User: This site on the plasmid stabilization protein from Collinsella mixes acidic helices, exposed hydrophobic side chains and a strand bearing arginine and tyrosine. How can an antibody Fv cover the greasy parts while satisfying the charges around them?

Target: MAYRVYFANSVLDFIDEHVTSERVFERIEAYRELLESYPYLGAAYDPEYAAAQPPIPCRRLPIPDTPFTMYYAVDDEAQAVNVFYLDFSAANPRYRFRYLD

Starting Fv: VH: QVQLQESGPGLVEPSGTLSLTCAVSGGGILLFYSWTWVRQTPGTGLEWIGEIAPKGYTNYNPSLKSRVTISVDKSKNQFSLKLSSVIAADTAAYYCARAGPSWSAFRYWGQGTLVTVSS VL: DIQMTQSPSSLSASVGDRVSITCRASQNIGRSLNWYQQKPGKAPKLLINAASNLYSGVPSRVSGSGSGTDFTLTISSLQSEDFATYYCQQSYSPPYTFGQGTKVEIK

Structure prediction before any mutation:
């Protein structure tokens, strides 16, 4: 049974500000669609990573052929994927998770 | 910042064609967003008319589908609505809107324009 | 078509009141529910996507909850700028349909 993927408004604002290429958007959309069938595709985020603690347990998915990494939480009971953060993959980890809903 | 502005005739005769244009500024018409028309009356509330969705596919409200055309002119950075064979019930405020990547949440709206169908 | 039913159709409240607006979908829509605020003569303004995700710049006194068929918008302490009409809208499947609106008026 497929999951449904939901985006936080701050992620939608990030996309609006930083994604200006149709090619890059199509990559983001392709991975959003993959998460509907494969919600665990991203790697579990290390909860002991001292430089950047996430606000909730989450998974990390660098999006191939884009400069972006998607951060999301899986809710199996609701069959939902909640994408709560998106950032440049090369961004300094100490600033990670600094904008949230 | 993307901004949207409707324009077109405010008065249309019955059986005629309602024709509106949405001018987009502060950004281009990128066909990975949804470019949408919504209308509103005091009696029927907000009604989604249709959209141009990613890759240029159109989706129209089935209640209006036979009468609706939505198109884009990238060279003018505009998208438009045509509603044919209008009747008094088509009198409404018409809004253009853009959804984000989750194209069903309307983040940006035009100010709206009133179109009256009357002889 | 997915029908969206809001209640109440209108309510009167004072500054500082807690108000809640409910929205019911005619079928399970998961969390694909958005909330808008509209003031007279203005376009709707997006407040919440995905039932509970606040748009940046929306005051924290505004919140959304629910999933499936039953959704609630809550304003925990009403302010003068909150007197408006509120609409829910399903984003689950086309045609995307709106609730009939809830007018929040000053008592």

Advisor: Each side chain has to suit its local patch, since burying a polar group without a partner costs energy. All structures and binding effects here are computed, not measured. Numbering is sequential along each chain, and binder residues carry VH or VL, while unmarked ones are the target's. Each trial is compared with the template, the best design so far.

User: What does VH Arg107Tyr do?

Advisor: Predicted affinity is essentially unchanged, so the template stays. A salt bridge to Asp13 gives way to ring contact with Leu12. Elsewhere, VH Phe32 reaches Ile15, while backbone hydrogen bonds to Glu22 and Asn9 disappear. The gains may simply offset the losses.

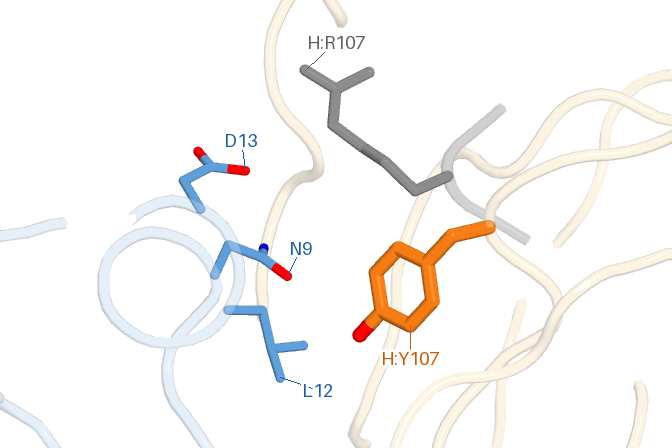
VH Arg107Tyr near Asn9, Leu12 and Asp13, with the old side chain gray, the new one orange and target residues blue. The close-ups each come from a single predicted structure, whose polar contacts are dashed; a bond that most other predictions lack is treated as absent in the text.

User: And VH Phe32Asp with VH Tyr33Lys?

Advisor: The pair is a far poorer predicted binder and is dropped. VH Phe32 lies against Glu22 and Phe25, and VH Tyr33 hydrogen-bonds to Asp16, but the variant has no reliable pose. Putting charges where rings meet a partly hydrophobic surface is a plausible cause.

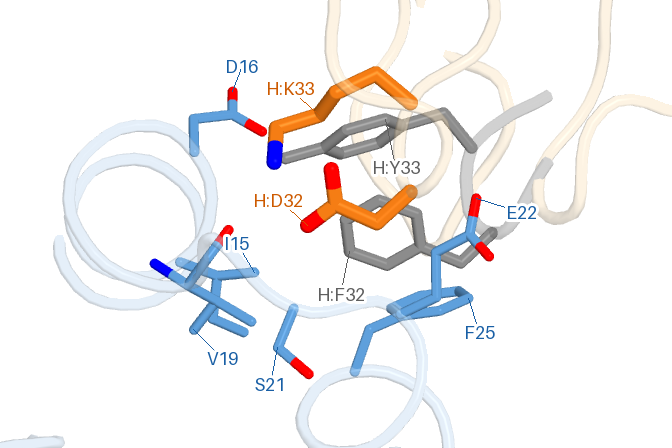
VH Phe32Asp and VH Tyr33Lys near Ile15, Asp16, Glu22 and Phe25.

User: How about VH Pro101Lys with VL Ser32Asp?

Advisor: The modelled interface deteriorates, and neither is kept. The lysine forms a salt bridge with Glu29. The aspartate turns a hydrogen bond to Arg4 into a salt bridge and also bonds to Tyr6. However, the proline's contact with Leu12 and Phe25 is gone, and the new charge pairs may not repay that loss.

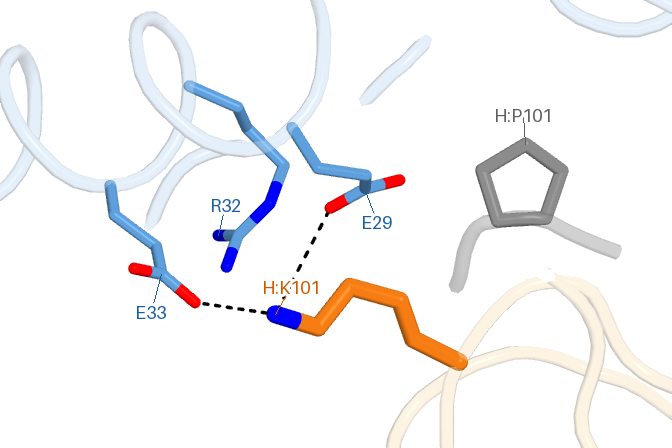
VH Pro101Lys near Glu29, Arg32 and Glu33, with the old binder laid onto the new pose.

User: What about VL Arg31Met with VL Tyr96Leu?

Advisor: The prediction is level, leaving the template as it is. Methionine loses the arginine's hydrogen bond to Asn82 but still lies against Tyr6 and bonds to it through the backbone. VL position 96 has no consistent target contact with either residue.

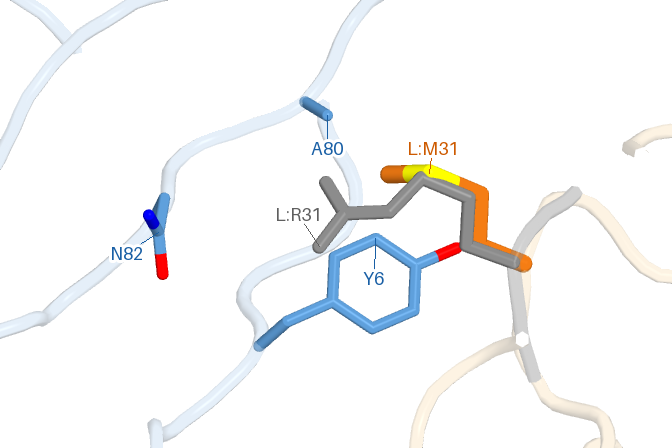
VL Arg31Met near Tyr6, Ala80 and Asn82.

User: And VL Arg31His with VL Leu54Val?

Advisor: This variant underperforms in silico and is set aside. Histidine touches Tyr6 and Ala78 but loses the hydrogen bonds to Tyr6 and Asn82. Valine only grazes Asn9, without the leucine's backbone bond. Since the methionine variant copes without Asn82, the lost backbone bonds are the likelier cause.

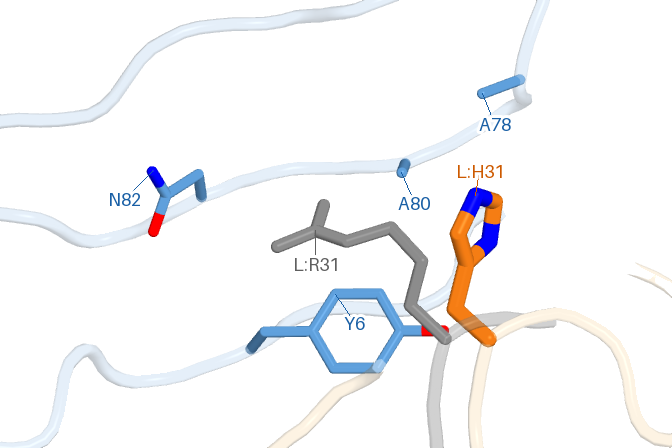
VL Arg31His near Tyr6, Ala78, Ala80 and Asn82.

User: What happens with VL Ser91His?

Advisor: Expected affinity holds steady, and the template stands. Serine only brushes Arg4, and histidine finds no lasting partner. Elsewhere, VH Lys55 gains contact with Glu26, and VH Trp103 with Phe25 and Glu29, to no evident benefit.

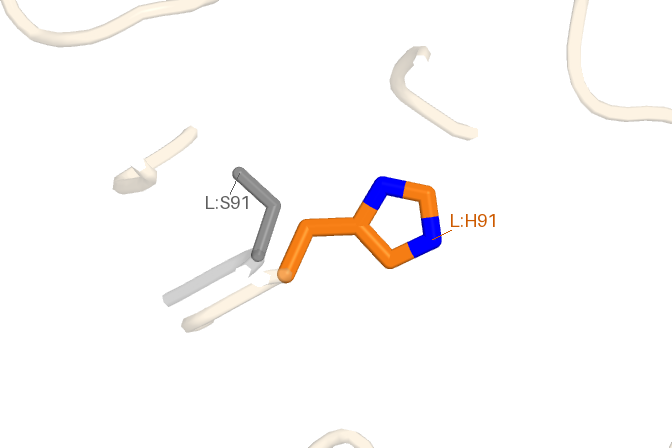
VL Ser91His, with no target residue close enough to be drawn.

User: And VL Asn53Asp?

Advisor: It is expected to enhance affinity greatly, and becomes the template. Asparagine bonds to the Phe7 backbone and touches Ala8. Aspartate instead settles against Asn9 and bonds to its backbone, while keeping its own backbone bond to that residue. Asn9 begins a helix, where a free backbone NH would suit a carboxylate, which may explain the gain. VH Phe32 also reaches Ile15, and VH Arg107 engages Leu12 and Asp16, though VH Leu31 loses its bond to Glu22 and VL Tyr55 leaves Asn9.

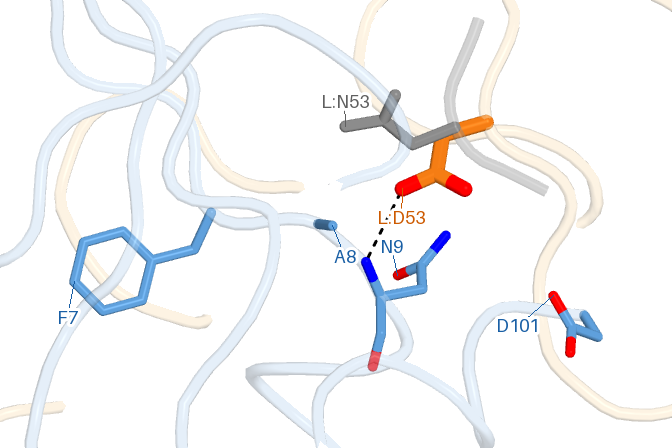
VL Asn53Asp near Phe7, Ala8, Asn9 and Asp101.

User: What about VH Leu31Tyr with VH Lys55Arg?

Advisor: The pair ties with the template in silico and is not adopted. Tyrosine, like leucine, merely skims Glu22, and arginine preserves the lysine's salt bridge to Glu33. Either positive side chain seems to serve.

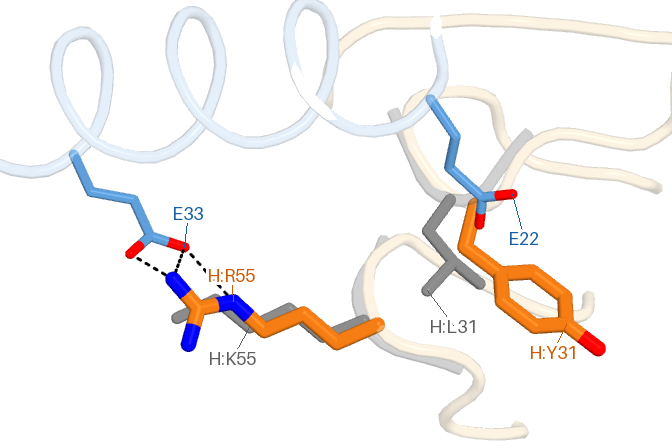
VH Lys55Arg and VH Leu31Tyr near Glu22 and Glu33.

User: And VH Leu31Gly with VH Trp103Leu?

Advisor: This comes out ahead in the prediction, and both changes enter the template. VH position 31 stays marginal, now brushing Glu29 instead of Glu22. Tryptophan at VH 103 rests against Arg4 and Glu36, whereas leucine rests against Arg4 and Tyr6. Leucine may fit the strand better, or glycine may relax its loop, but the trial cannot separate the two.

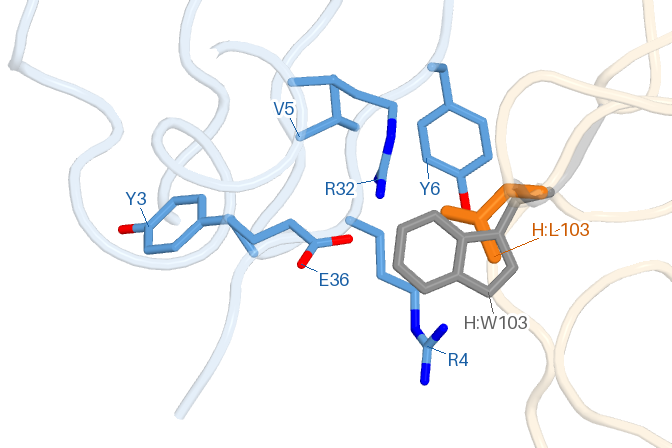
VH Trp103Leu near Arg4, Val5, Tyr6, Arg32 and Glu36.

User: What does VH Phe32Ala do?

Advisor: It is expected to reduce affinity, so phenylalanine stays. In this template the ring nestles among Phe7, Leu12, Ile15, Phe25, Ile28 and Glu29, while alanine reaches only Phe25. VH Leu103 and VL Ser32 also lose contacts with Tyr6. This lone change suggests that filling the hydrophobic hollow matters.

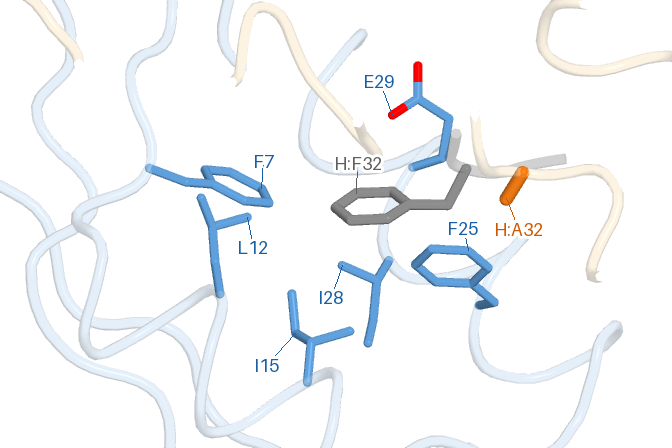
VH Phe32Ala near Phe7, Leu12, Ile15, Phe25, Ile28 and Glu29.

User: How about VH Leu30Thr with VL Tyr92Asp?

Advisor: The modelled interface improves, and the template takes both. Threonine keeps the leucine's contact with Phe25 but leaves Glu22. Aspartate replaces the tyrosine's hydrogen bond and ring contact with a salt bridge to Arg4. Nearby, VL Asn28 and VL Ser32 gain backbone bonds to Arg4 and Tyr6. A better-held strand is a reasonable explanation, though neither change is tested alone.

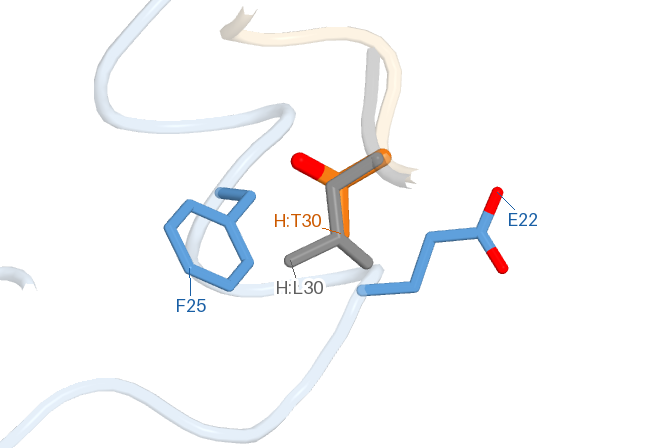
VH Leu30Thr near Glu22 and Phe25.

User: And VL Arg31Thr?

Advisor: Predicted binding hardly moves, so arginine remains. Threonine gives up the Asn82 bond and the snug contact with Tyr6, but keeps the backbone bond to Tyr6 and adds one from its hydroxyl. As with methionine, the backbone interaction seems more important than the charge.

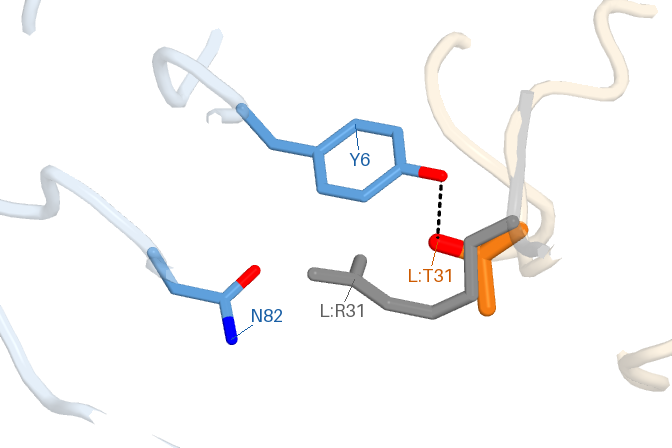
VL Arg31Thr near Tyr6 and Asn82.

User: What about VH Tyr33Asp with VH Ser102Asp?

Advisor: The variant falls far behind in the prediction and is discarded. VH Tyr33 bonds to Asp16 and leans on Phe25, while VH Ser102 only grazes Val5 and Arg32. With the aspartates, no dependable pose emerges. Repulsion from Asp16 and loss of the ring are plausible causes. Both trials that remove this tyrosine fare badly, but each carries another change.

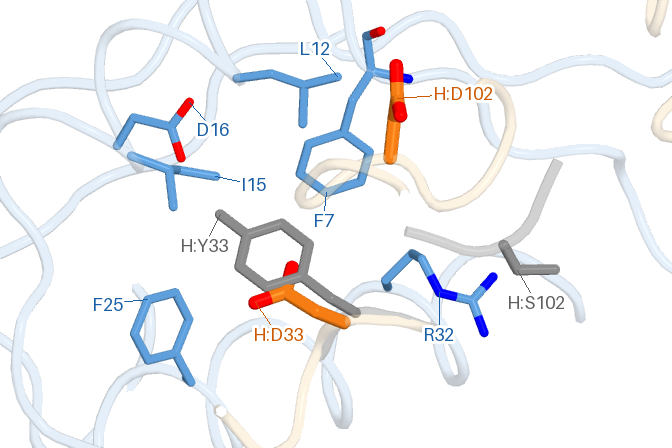
VH Ser102Asp and VH Tyr33Asp near Asp16, Phe25 and Arg32, with the variant laid onto the earlier design's pose.

User: And VH Ser102Ala with VL Asp92Glu?

Advisor: There is no clear predicted difference, and the template is retained. Alanine sits as loosely by Val5 and Arg32 as serine does. Glutamate maintains the Arg4 salt bridge, although VL Asn28 loses its backbone bond there. Either acid appears acceptable.

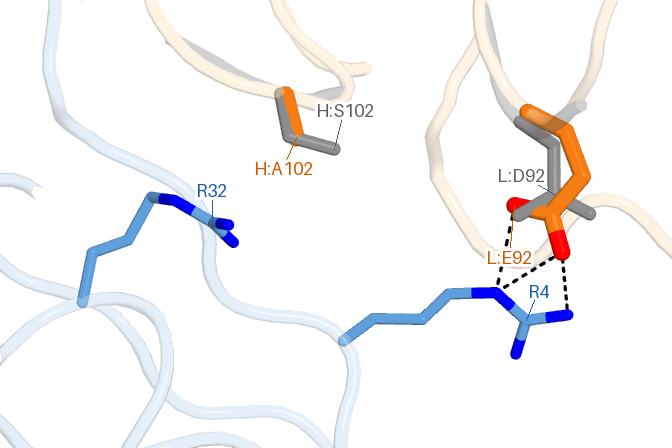
VL Asp92Glu and VH Ser102Ala near Arg4 and Arg32.

User: What about VL Ser32Leu with VL Ser56His?

Advisor: The pair is expected to reduce affinity sharply, and both serines stay. Histidine preserves the hydrogen bond to Asp13. Leucine presses against Arg4 and Tyr6 but loses the serine's backbone and side-chain bonds to Tyr6. VH Leu103 also leaves Tyr6, and VL Asn28 loses its bond to Arg4. Crowding by leucine is the likelier cause, though it is not isolated.

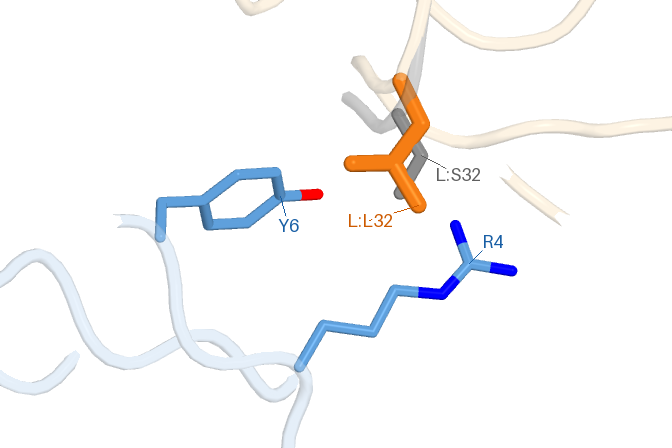
VL Ser32Leu near Arg4 and Tyr6.

User: Which design is best overall?

Advisor: It carries VH Leu30Thr, VH Leu31Gly, VH Trp103Leu, VL Asn53Asp and VL Tyr92Asp. It is a far better predicted binder than the start, with a confidently modelled interface.

Final Fv: VH: QVQLQESGPGLVEPSGTLSLTCAVSGGGITGFYSWTWVRQTPGTGLEWIGEIAPKGYTNYNPSLKSRVTISVDKSKNQFSLKLSSVIAADTAAYYCARAGPSLSAFRYWGQGTLVTVSS VL: DIQMTQSPSSLSASVGDRVSITCRASQNIGRSLNWYQQKPGKAPKLLINAASDLYSGVPSRVSGSGSGTDFTLTISSLQSEDFATYYCQQSDSPPYTFGQGTKVEIK

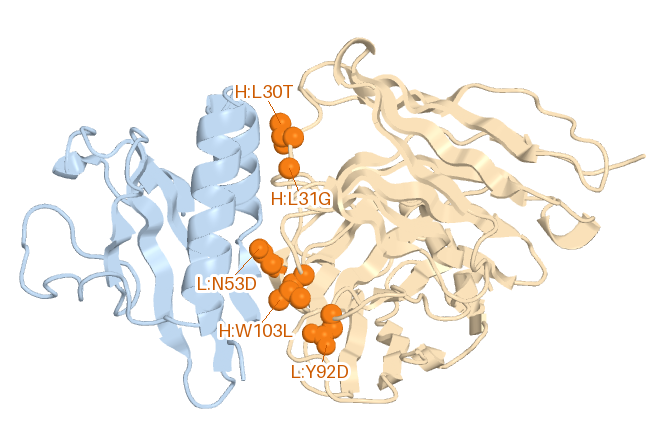
The whole final complex, with the target pale blue, the binder pale orange and side chains that differ from the start as orange spheres.

User: So what does this target want from a binder?

Advisor: The predictions favor hydrophobic cover at the center: a large ring at VH 32 among Phe7, Ile15, Phe25 and Ile28, with VH Pro101 against Phe7 and Leu12, and VH Tyr33 linking Phe25 to Asp16. Around it, VH Lys55, VH Lys74, VH Arg98 and VH Arg107 pair with Glu33, Glu22, Asp16 and Asp13, although tyrosine can replace the last.

The clearest single predicted gain is aspartate at VL 53, beside the Asn9 backbone. Along the strand, the favored designs have an acid at VL 92 for Arg4, leucine at VH 103, a small polar residue at VL 32, and a VL 31 that keeps its backbone bond to Tyr6.

The predictions argue against shrinking VH Phe32 and, less firmly because those changes come in pairs, against charges at VH 32, 33 or 101, bulk at VL 32, and losing backbone bonds to Tyr6 and Asn9.